# Fitting a Nanobody to a DUF6968 Protein

The surface that the binder covered on its target, a DUF6968 domain-containing protein from Gammaproteobacteria, centred on a helical face bearing alanine, leucine and cysteine side chains. Strands with both charged and nonpolar residues bordered this face, as did a loop with exposed leucine and valine. The binder was a nanobody of 117 residues.

Target sequence: MTDIFIERRLTLQNSGEVCVRLFRPTLDDVDYRCDVHIDWPDRQQRLHVFGIDAVQALFLAMQCAHAELLASPEHGSRTLTWLGGYDFGLPLVGALTSSGHGGTYAK

Starting nanobody sequence: QVQLQESGGGLVQAGGSLRLSCKASGITLSIALTTWYRQAPGKERELVALIAVDGSTATVDSVKGRFTISRDNVQNTVYLEMNNLKPEDTAVYYCNAVVAETLEAYWGQGTQVTVSS

Predicted complex (target, then binder):
Amino acid sequence: MTDIFIERRLTLQNSGEVCVRLFRPTLDDVDYRCDVHIDWPDRQQRLHVFGIDAVQALFLAMQCAHAELLASPEHGSRTLTWLGGYDFGLPLVGALTSSGHGGTYAK
Amino acid sequence: QVQLQESGGGLVQAGGSLRLSCKASGITLSIALTTWYRQAPGKERELVALIAVDGSTATVDSVKGRFTISRDNVQNTVYLEMNNLKPEDTAVYYCNAVVAETLEAYWGQGTQVTVSS
């Protein structure tokens, strides 16, 4: 059997690469589980998240992966990039993010 | 300036409960992705739970059903409620916040949780 995943590759300053893989959400009891793999050149991170349905699980998984990248020493030292920048193109905020209403982005 | 202050750690016996708090100043947690991490001696830091801007939450499998993350927007505080604690939960717990607009990450100083058998 073949695992279904989506993937993002990011660049490290010294020609390394970070691979983020998000696996197809599957029903696990009453919640959907989404597995996340983050493969650094020197370490591996394995985690999973749960959502009320497959869409929420995937969305939360992308946010979790994004949090891990932004919290990494590699981001802190600005050696991790995607397409040459520090915006990694992953979700960070919920559905109504641009309005400036409470609980969302500040203006 | 921006500060994240963790509190609520301590020594507790296995099966016990603690509630950690992460109070922020200089940033608003309702517009940040806030994450609890922990680091046990000799181990890498690991993600424990997160709360997104929209209030949705995620936890890792090892603490599912035992730990709950929540946010109080009035107090500008994120909590980690830890129940049925086990010795393997012994670690320094850190609060991390990433402000969505700037993508800047901020860390607290950490609070020690020690679970004795």

Residues are numbered sequentially along each chain, not by an antibody scheme. All structures and binding effects were computed, not measured.

The starting nanobody used its framework as well as its three complementarity-determining regions (CDRs). Its Tyr37, Leu47 and Trp107 covered the target's helical Cys64, Glu68 and Ala71, while its Lys64 formed a salt bridge with target Asp31. The CDRs reached the helical face and the target loop from Leu92 to Gly94, and CDR3 extended to target His75, Arg78 and Asp87. Each step made one mutation in the baseline, meaning the best design so far, and was judged against it.

## CDR2 and CDR3 against the target's loops

In step 1, when the binder underwent the mutation of valine 53 to threonine, its complex with the target was predicted to form about as readily as before. Val53, in CDR2, lay against target Val93, and threonine did the same. The two side chains have nearly the same branched shape, with a hydroxyl in threonine replacing a methyl, so this contact apparently tolerated some polarity. The baseline kept valine.

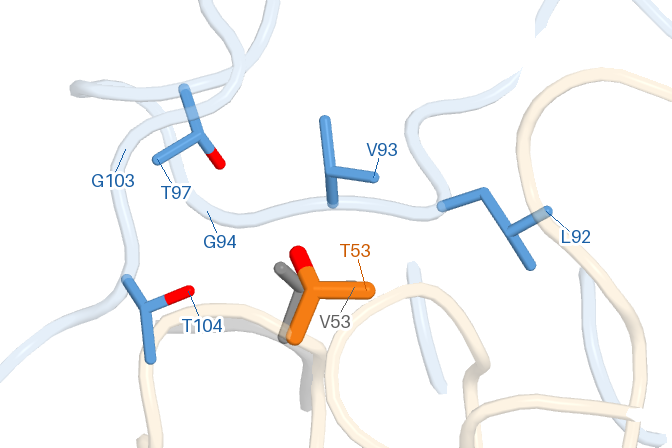
Valine 53 to threonine near target Leu92, Val93 and Gly94, with the old side chain in gray, the new one in orange and target residues in blue. Each close-up shows one of several predicted models, with close polar atoms joined by dashes; the description keeps to bonds found in a majority of the models.

The variant in step 2 changed glutamate 104 to glutamine; its predicted affinity roughly matched the baseline. Glu104, in CDR3, had formed a salt bridge with target Arg78, whereas the neutral glutamine found no lasting partner. The ion pair therefore seemed to contribute little, as often happens when water competes for both charges. The mutation was not carried forward.

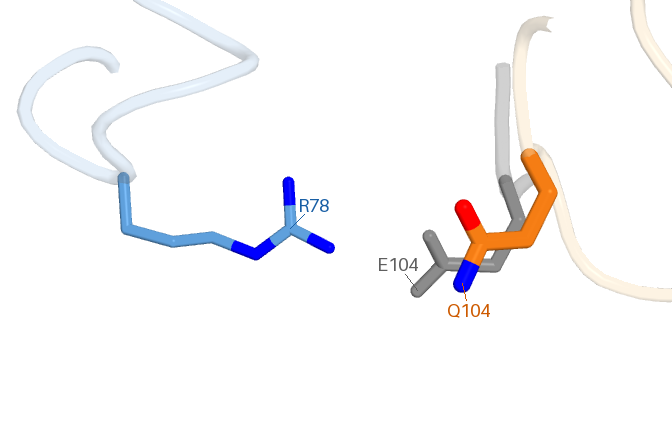
Glutamate 104 to glutamine, shown with target Arg78.

The valine 53 to isoleucine change in step 3 seemed to do little to predicted binding. Isoleucine, one carbon larger, preserved the CDR2 contact with target Val93. Elsewhere, a hydrogen bond from framework Arg45 to the backbone of target Ala71 disappeared. Together with step 1, this suggested that several side chains branched at the beta carbon could serve about equally here, and Val53 stayed.

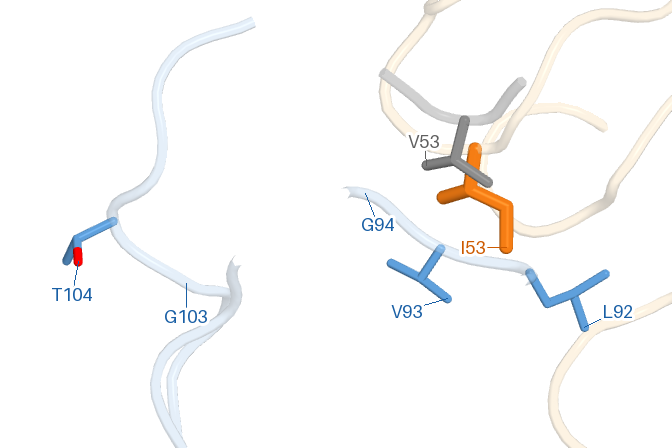
Valine 53 to isoleucine beside target Leu92, Val93 and Gly94.

## On and beside the helical face

With asparagine 96 mutated to arginine in step 4, the binder's predicted hold on the target loosened. Asn96, at the base of CDR3, had only grazed target Ala71, and the arginine variant could not be placed reliably on the target. One plausible reading was that a long, charged side chain found neither room nor a partner opposite this nonpolar part of the helix. Asparagine was retained.

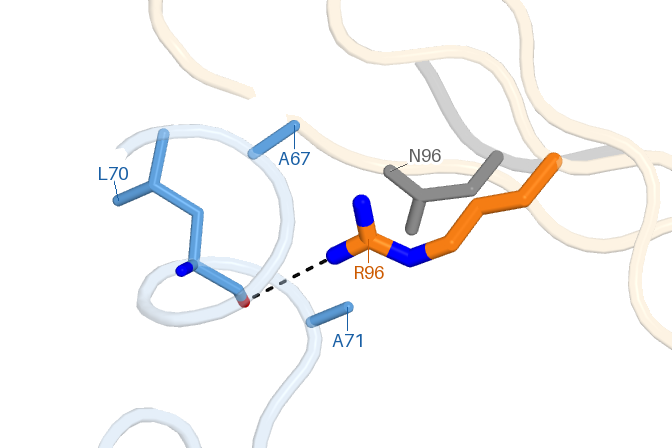
Asparagine 96 to arginine, with target Ala67, Leu70 and Ala71.

Step 5 examined the leucine 33 to methionine variant, and the result was a predicted gain in binding over the baseline. This CDR1 residue rested against target Ala67 and Leu92 both before and after the mutation. The new contacts arose elsewhere: binder Ala58 met target Leu60, and binder Asp61 formed a backbone-to-backbone hydrogen bond with target His48. Methionine is nonpolar like leucine but unbranched and more flexible, which may have let the nanobody settle more closely. The Met33 design became the baseline.

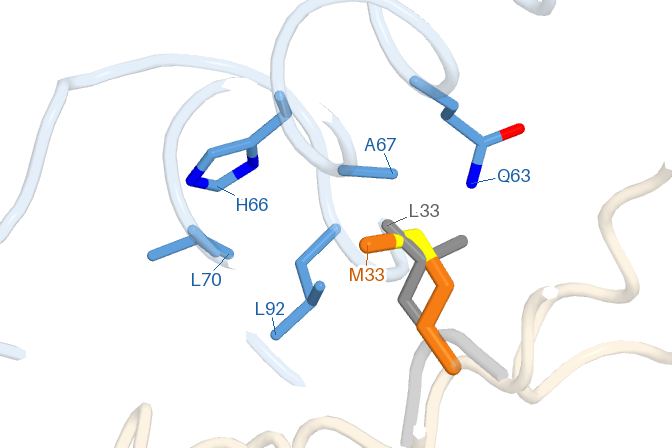
Leucine 33 to methionine among target Gln63, His66, Ala67, Leu70 and Leu92.

Step 6 tried aspartate 54 to tyrosine; modelled binding to the target dropped. In this baseline, Asp54 of CDR2 made only marginal contact with target Val93, and with tyrosine no dependable arrangement of the complex emerged. The aromatic ring may have been too bulky beside the target loop, or the small carboxylate may have suited its backbone better. Aspartate remained.

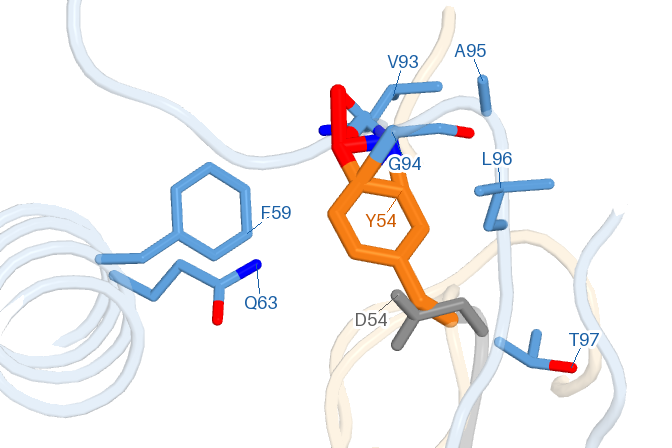
Aspartate 54 to tyrosine, with target Phe59, Gln63 and the stretch from Val93 to Thr97.

When the binder underwent the mutation of leucine 50 to glycine in step 7, the complex was predicted to form far less readily. Leu50, in CDR2, had nestled against target Gln63 and Cys64, but the variant had no well-defined binding position. Glycine has no side chain to cover that patch and also makes the backbone more flexible, and either effect could have contributed to the large loss. The baseline was unchanged.

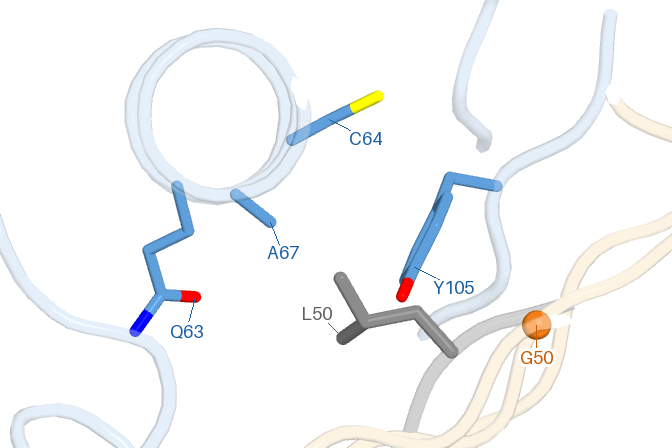
Leucine 50 to glycine opposite target Gln63, Cys64 and Ala67.

## CDR3 beside target His75 and Asp87

Step 8 changed leucine 103 to isoleucine on the binder; computed affinity decreased relative to the baseline. Leu103, in CDR3, had leaned on target Asp87 while its backbone formed a hydrogen bond with target His75. The variant gave no trustworthy structure of the complex. Since the two residues are isomers, shape was the likelier cause than size: branching next to the backbone may have disturbed the local conformation. Leucine was kept.

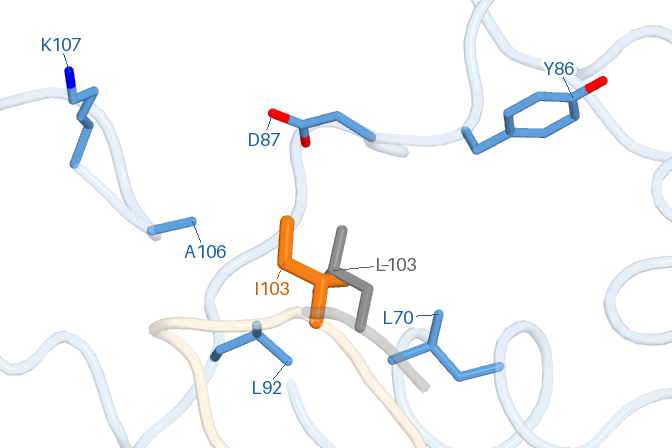
Leucine 103 to isoleucine, with target Leu70, Tyr86, Asp87 and Leu92.

In step 9, the leucine 103 to lysine change seemed to hurt predicted binding. The CDR3 contacts with target His75 and Asp87 were lost, lysine lay against target Leu92 instead, and the nanobody shifted. Binder Met33 gained contact with target Gln63 and binder Ala58 with target Val49, but the hydrogen bond between binder Asp61 and target His48 broke. Although target Asp87 offered an opposite charge, no salt bridge appeared, a reminder that nearby charges need not pair. The mutation was discarded.

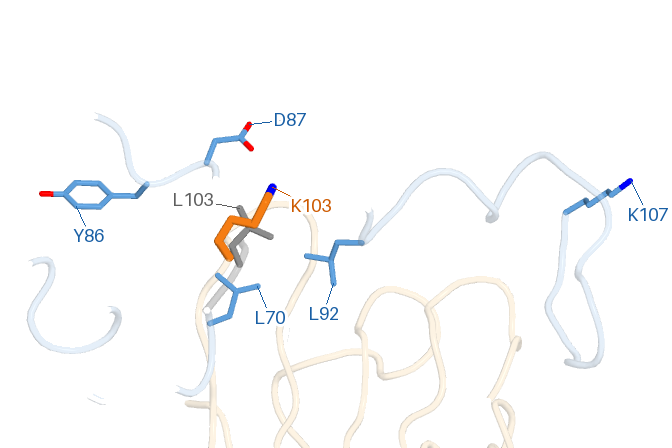
Leucine 103 to lysine, shown with target Leu70, Tyr86, Asp87 and Leu92.

## CDR2 along the strands and helix

With threonine 59 mutated to leucine in step 10, the modelled grip on the target loosened. Both side chains at this CDR2 position only skimmed the target strand from His48 to Phe50. However, nearby binder Asp61 lost its backbone hydrogen bond with target His48. Threonine favors an extended backbone, so its role may have been to keep that segment aligned with the target strand. Thr59 stayed in the baseline.

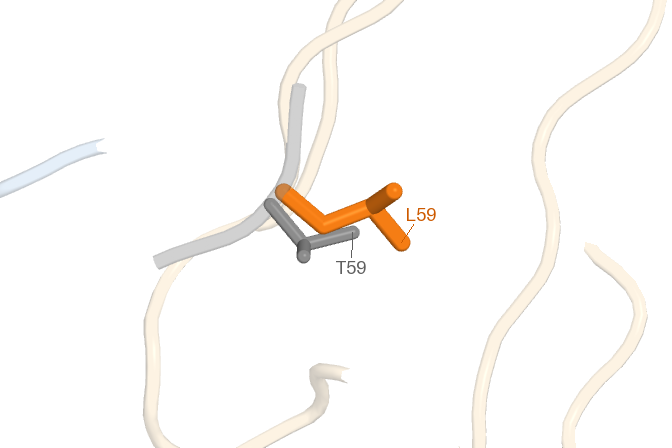
Threonine 59 to leucine, with no target residue close enough to be drawn.

Binding was next examined for the alanine 52 to leucine variant, in step 11, and the prediction was a loss relative to the baseline. Ala52, in CDR2, had lightly brushed target Gln63 and Leu92, and with leucine the placement of the nanobody became uncertain. Sparse contact does not always mean spare room, and the space between helix and loop may have been too tight for leucine. Alanine was retained.

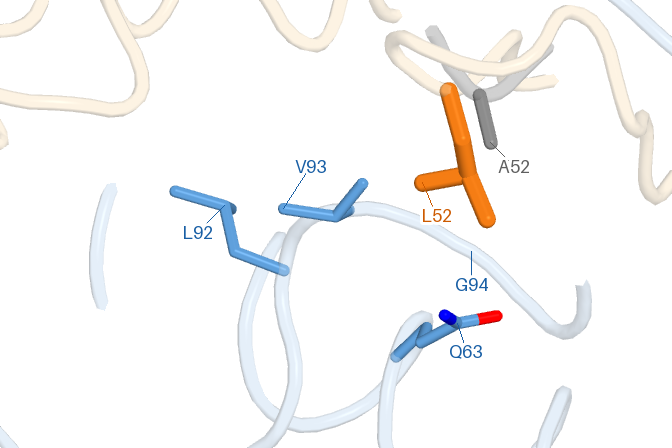
Alanine 52 to leucine near target Gln63, Leu92, Val93 and Gly94.

Step 12 tried leucine 50 to isoleucine; binding fell, according to the prediction. Leucine had fitted this part of CDR2 against target Gln63 and Cys64, whereas isoleucine yielded no reliable model of the complex. The loss was smaller than with glycine, which suggested that nonpolar bulk supplied part of what this position needed and the particular shape of leucine supplied more. The baseline kept Leu50.

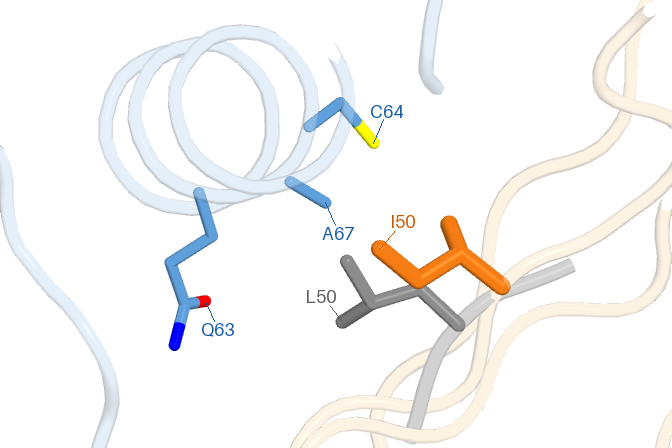
Leucine 50 to isoleucine, with target Gln63, Cys64 and Ala67.

## CDR3 between the helix and the loop

When the binder underwent the mutation of alanine 105 to serine in step 13, its complex was predicted to form more readily. Ala105, in CDR3, had scarcely reached target Leu70, but serine formed a hydrogen bond with that residue's backbone. Binder Asp54 also gained a hydrogen bond to the backbone of target Leu96. Even a nonpolar residue offers polar backbone atoms, and serine probably helped by reaching one with little added bulk. Ser105 joined Met33 in the baseline.

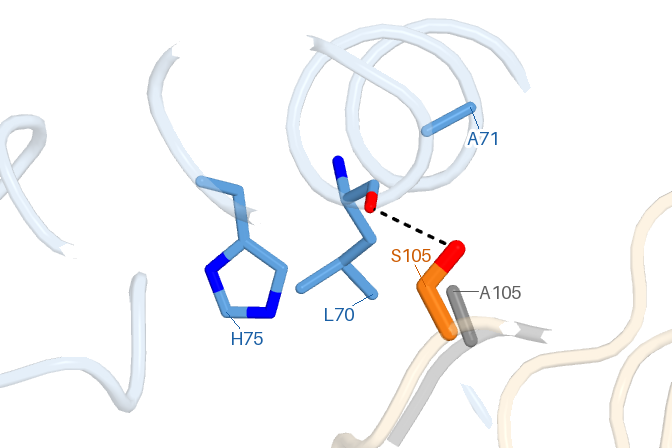
Alanine 105 to serine beside target Leu70, Ala71 and His75.

The variant in step 14 changed alanine 100 to valine; its predicted affinity increased relative to the new baseline. In that baseline Ala100, in CDR3, had rested on target Leu92, and valine reached both Leu92 and Val93. Nearby, binder Leu103 exchanged its contact with target Asp87 for one with target Tyr86. The two added methyl groups likely buried more of the loop's nonpolar surface. Val100 was carried forward with Met33 and Ser105.

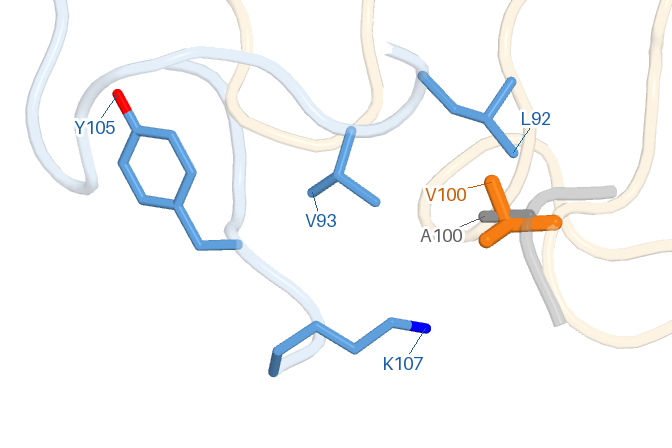
Alanine 100 to valine, with target Leu92, Val93, Tyr105 and Lys107.

## The flanks of the interface

The glycine 55 to lysine change in step 15 appeared to make little difference to computed binding. Gly55, in CDR2, had been just within reach of target Gly103 and Tyr105, and lysine made no persistent contact. Its side chain probably pointed into solvent, where a charge would neither gain nor cost much. Glycine remained.

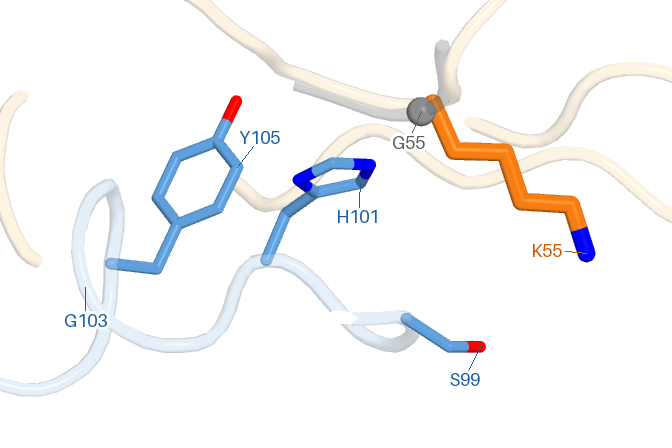
Glycine 55 to lysine near target Ser99, His101, Gly103 and Tyr105.

With leucine 103 mutated to lysine in step 16, now alongside Val100 and Ser105, the predicted hold on the target loosened greatly. Leu103 had lain against target Tyr86 and kept its backbone hydrogen bond with target His75, while the variant had no credible bound arrangement. In step 9, lysine had moved onto target Leu92. The larger binder Val100 might have obstructed that alternative, although Ser105 also distinguished the two backgrounds and their effects were not separated. Leucine was retained.

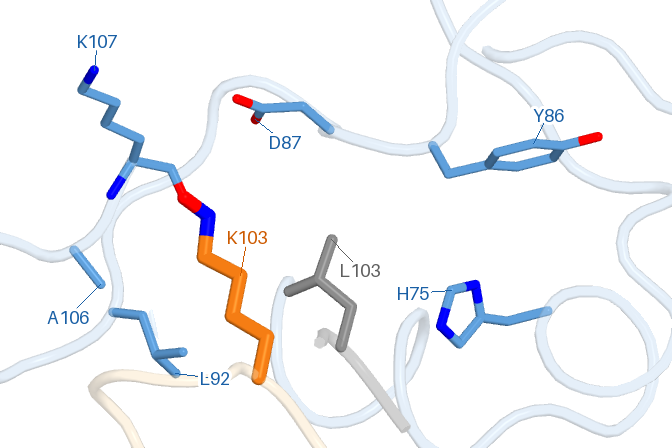
Leucine 103 to lysine, with target His75, Tyr86, Asp87 and Leu92.

## The interface as a whole

The best design was the one from step 14, which combined leucine 33 to methionine, alanine 100 to valine and alanine 105 to serine. It was predicted to bind far better than the starting nanobody, and its interface was modelled with confidence.

Final nanobody sequence: QVQLQESGGGLVQAGGSLRLSCKASGITLSIAMTTWYRQAPGKERELVALIAVDGSTATVDSVKGRFTISRDNVQNTVYLEMNNLKPEDTAVYYCNAVVVETLESYWGQGTQVTVSS

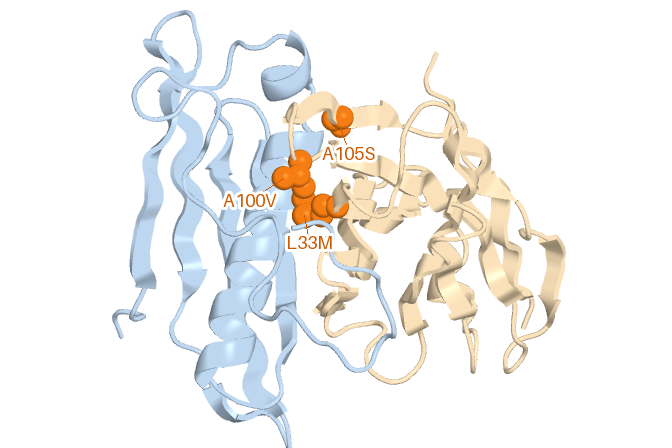
The whole final complex, with the target in pale blue, the binder in pale orange and the side chains that differ from the start as orange spheres.

In this complex, binder Met33, Tyr37, Leu47, Leu50, Ala58, Val98 and Trp107 covered the helical face. Binder Val53 and Asp54 formed hydrogen bonds with the backbone of the target loop between Val93 and Leu96, while binder Asp61 and Lys64 engaged the strands at target His48, Asp31 and Phe50. The framework positions were never mutated, so their individual contributions remained untested.

The predictions favored a binder with closely fitted nonpolar side chains: flexible methionine at 33 against target Ala67 and Leu92, valine at 100 against target Leu92 and Val93, and leucine specifically at 50 and 103. They also favored small polar residues, with serine at 105 and aspartate at 54 bonding to the target's backbone and threonine at 59 beside its strand. Binder positions 53, 55 and 104 tolerated the substitutions tried without benefiting from them. The changes to avoid, by the same predictions, were the bulkier residues tried at 52, 54, 59 and 96, isoleucine in place of leucine at 50 or 103, and above all glycine at 50 or lysine at 103.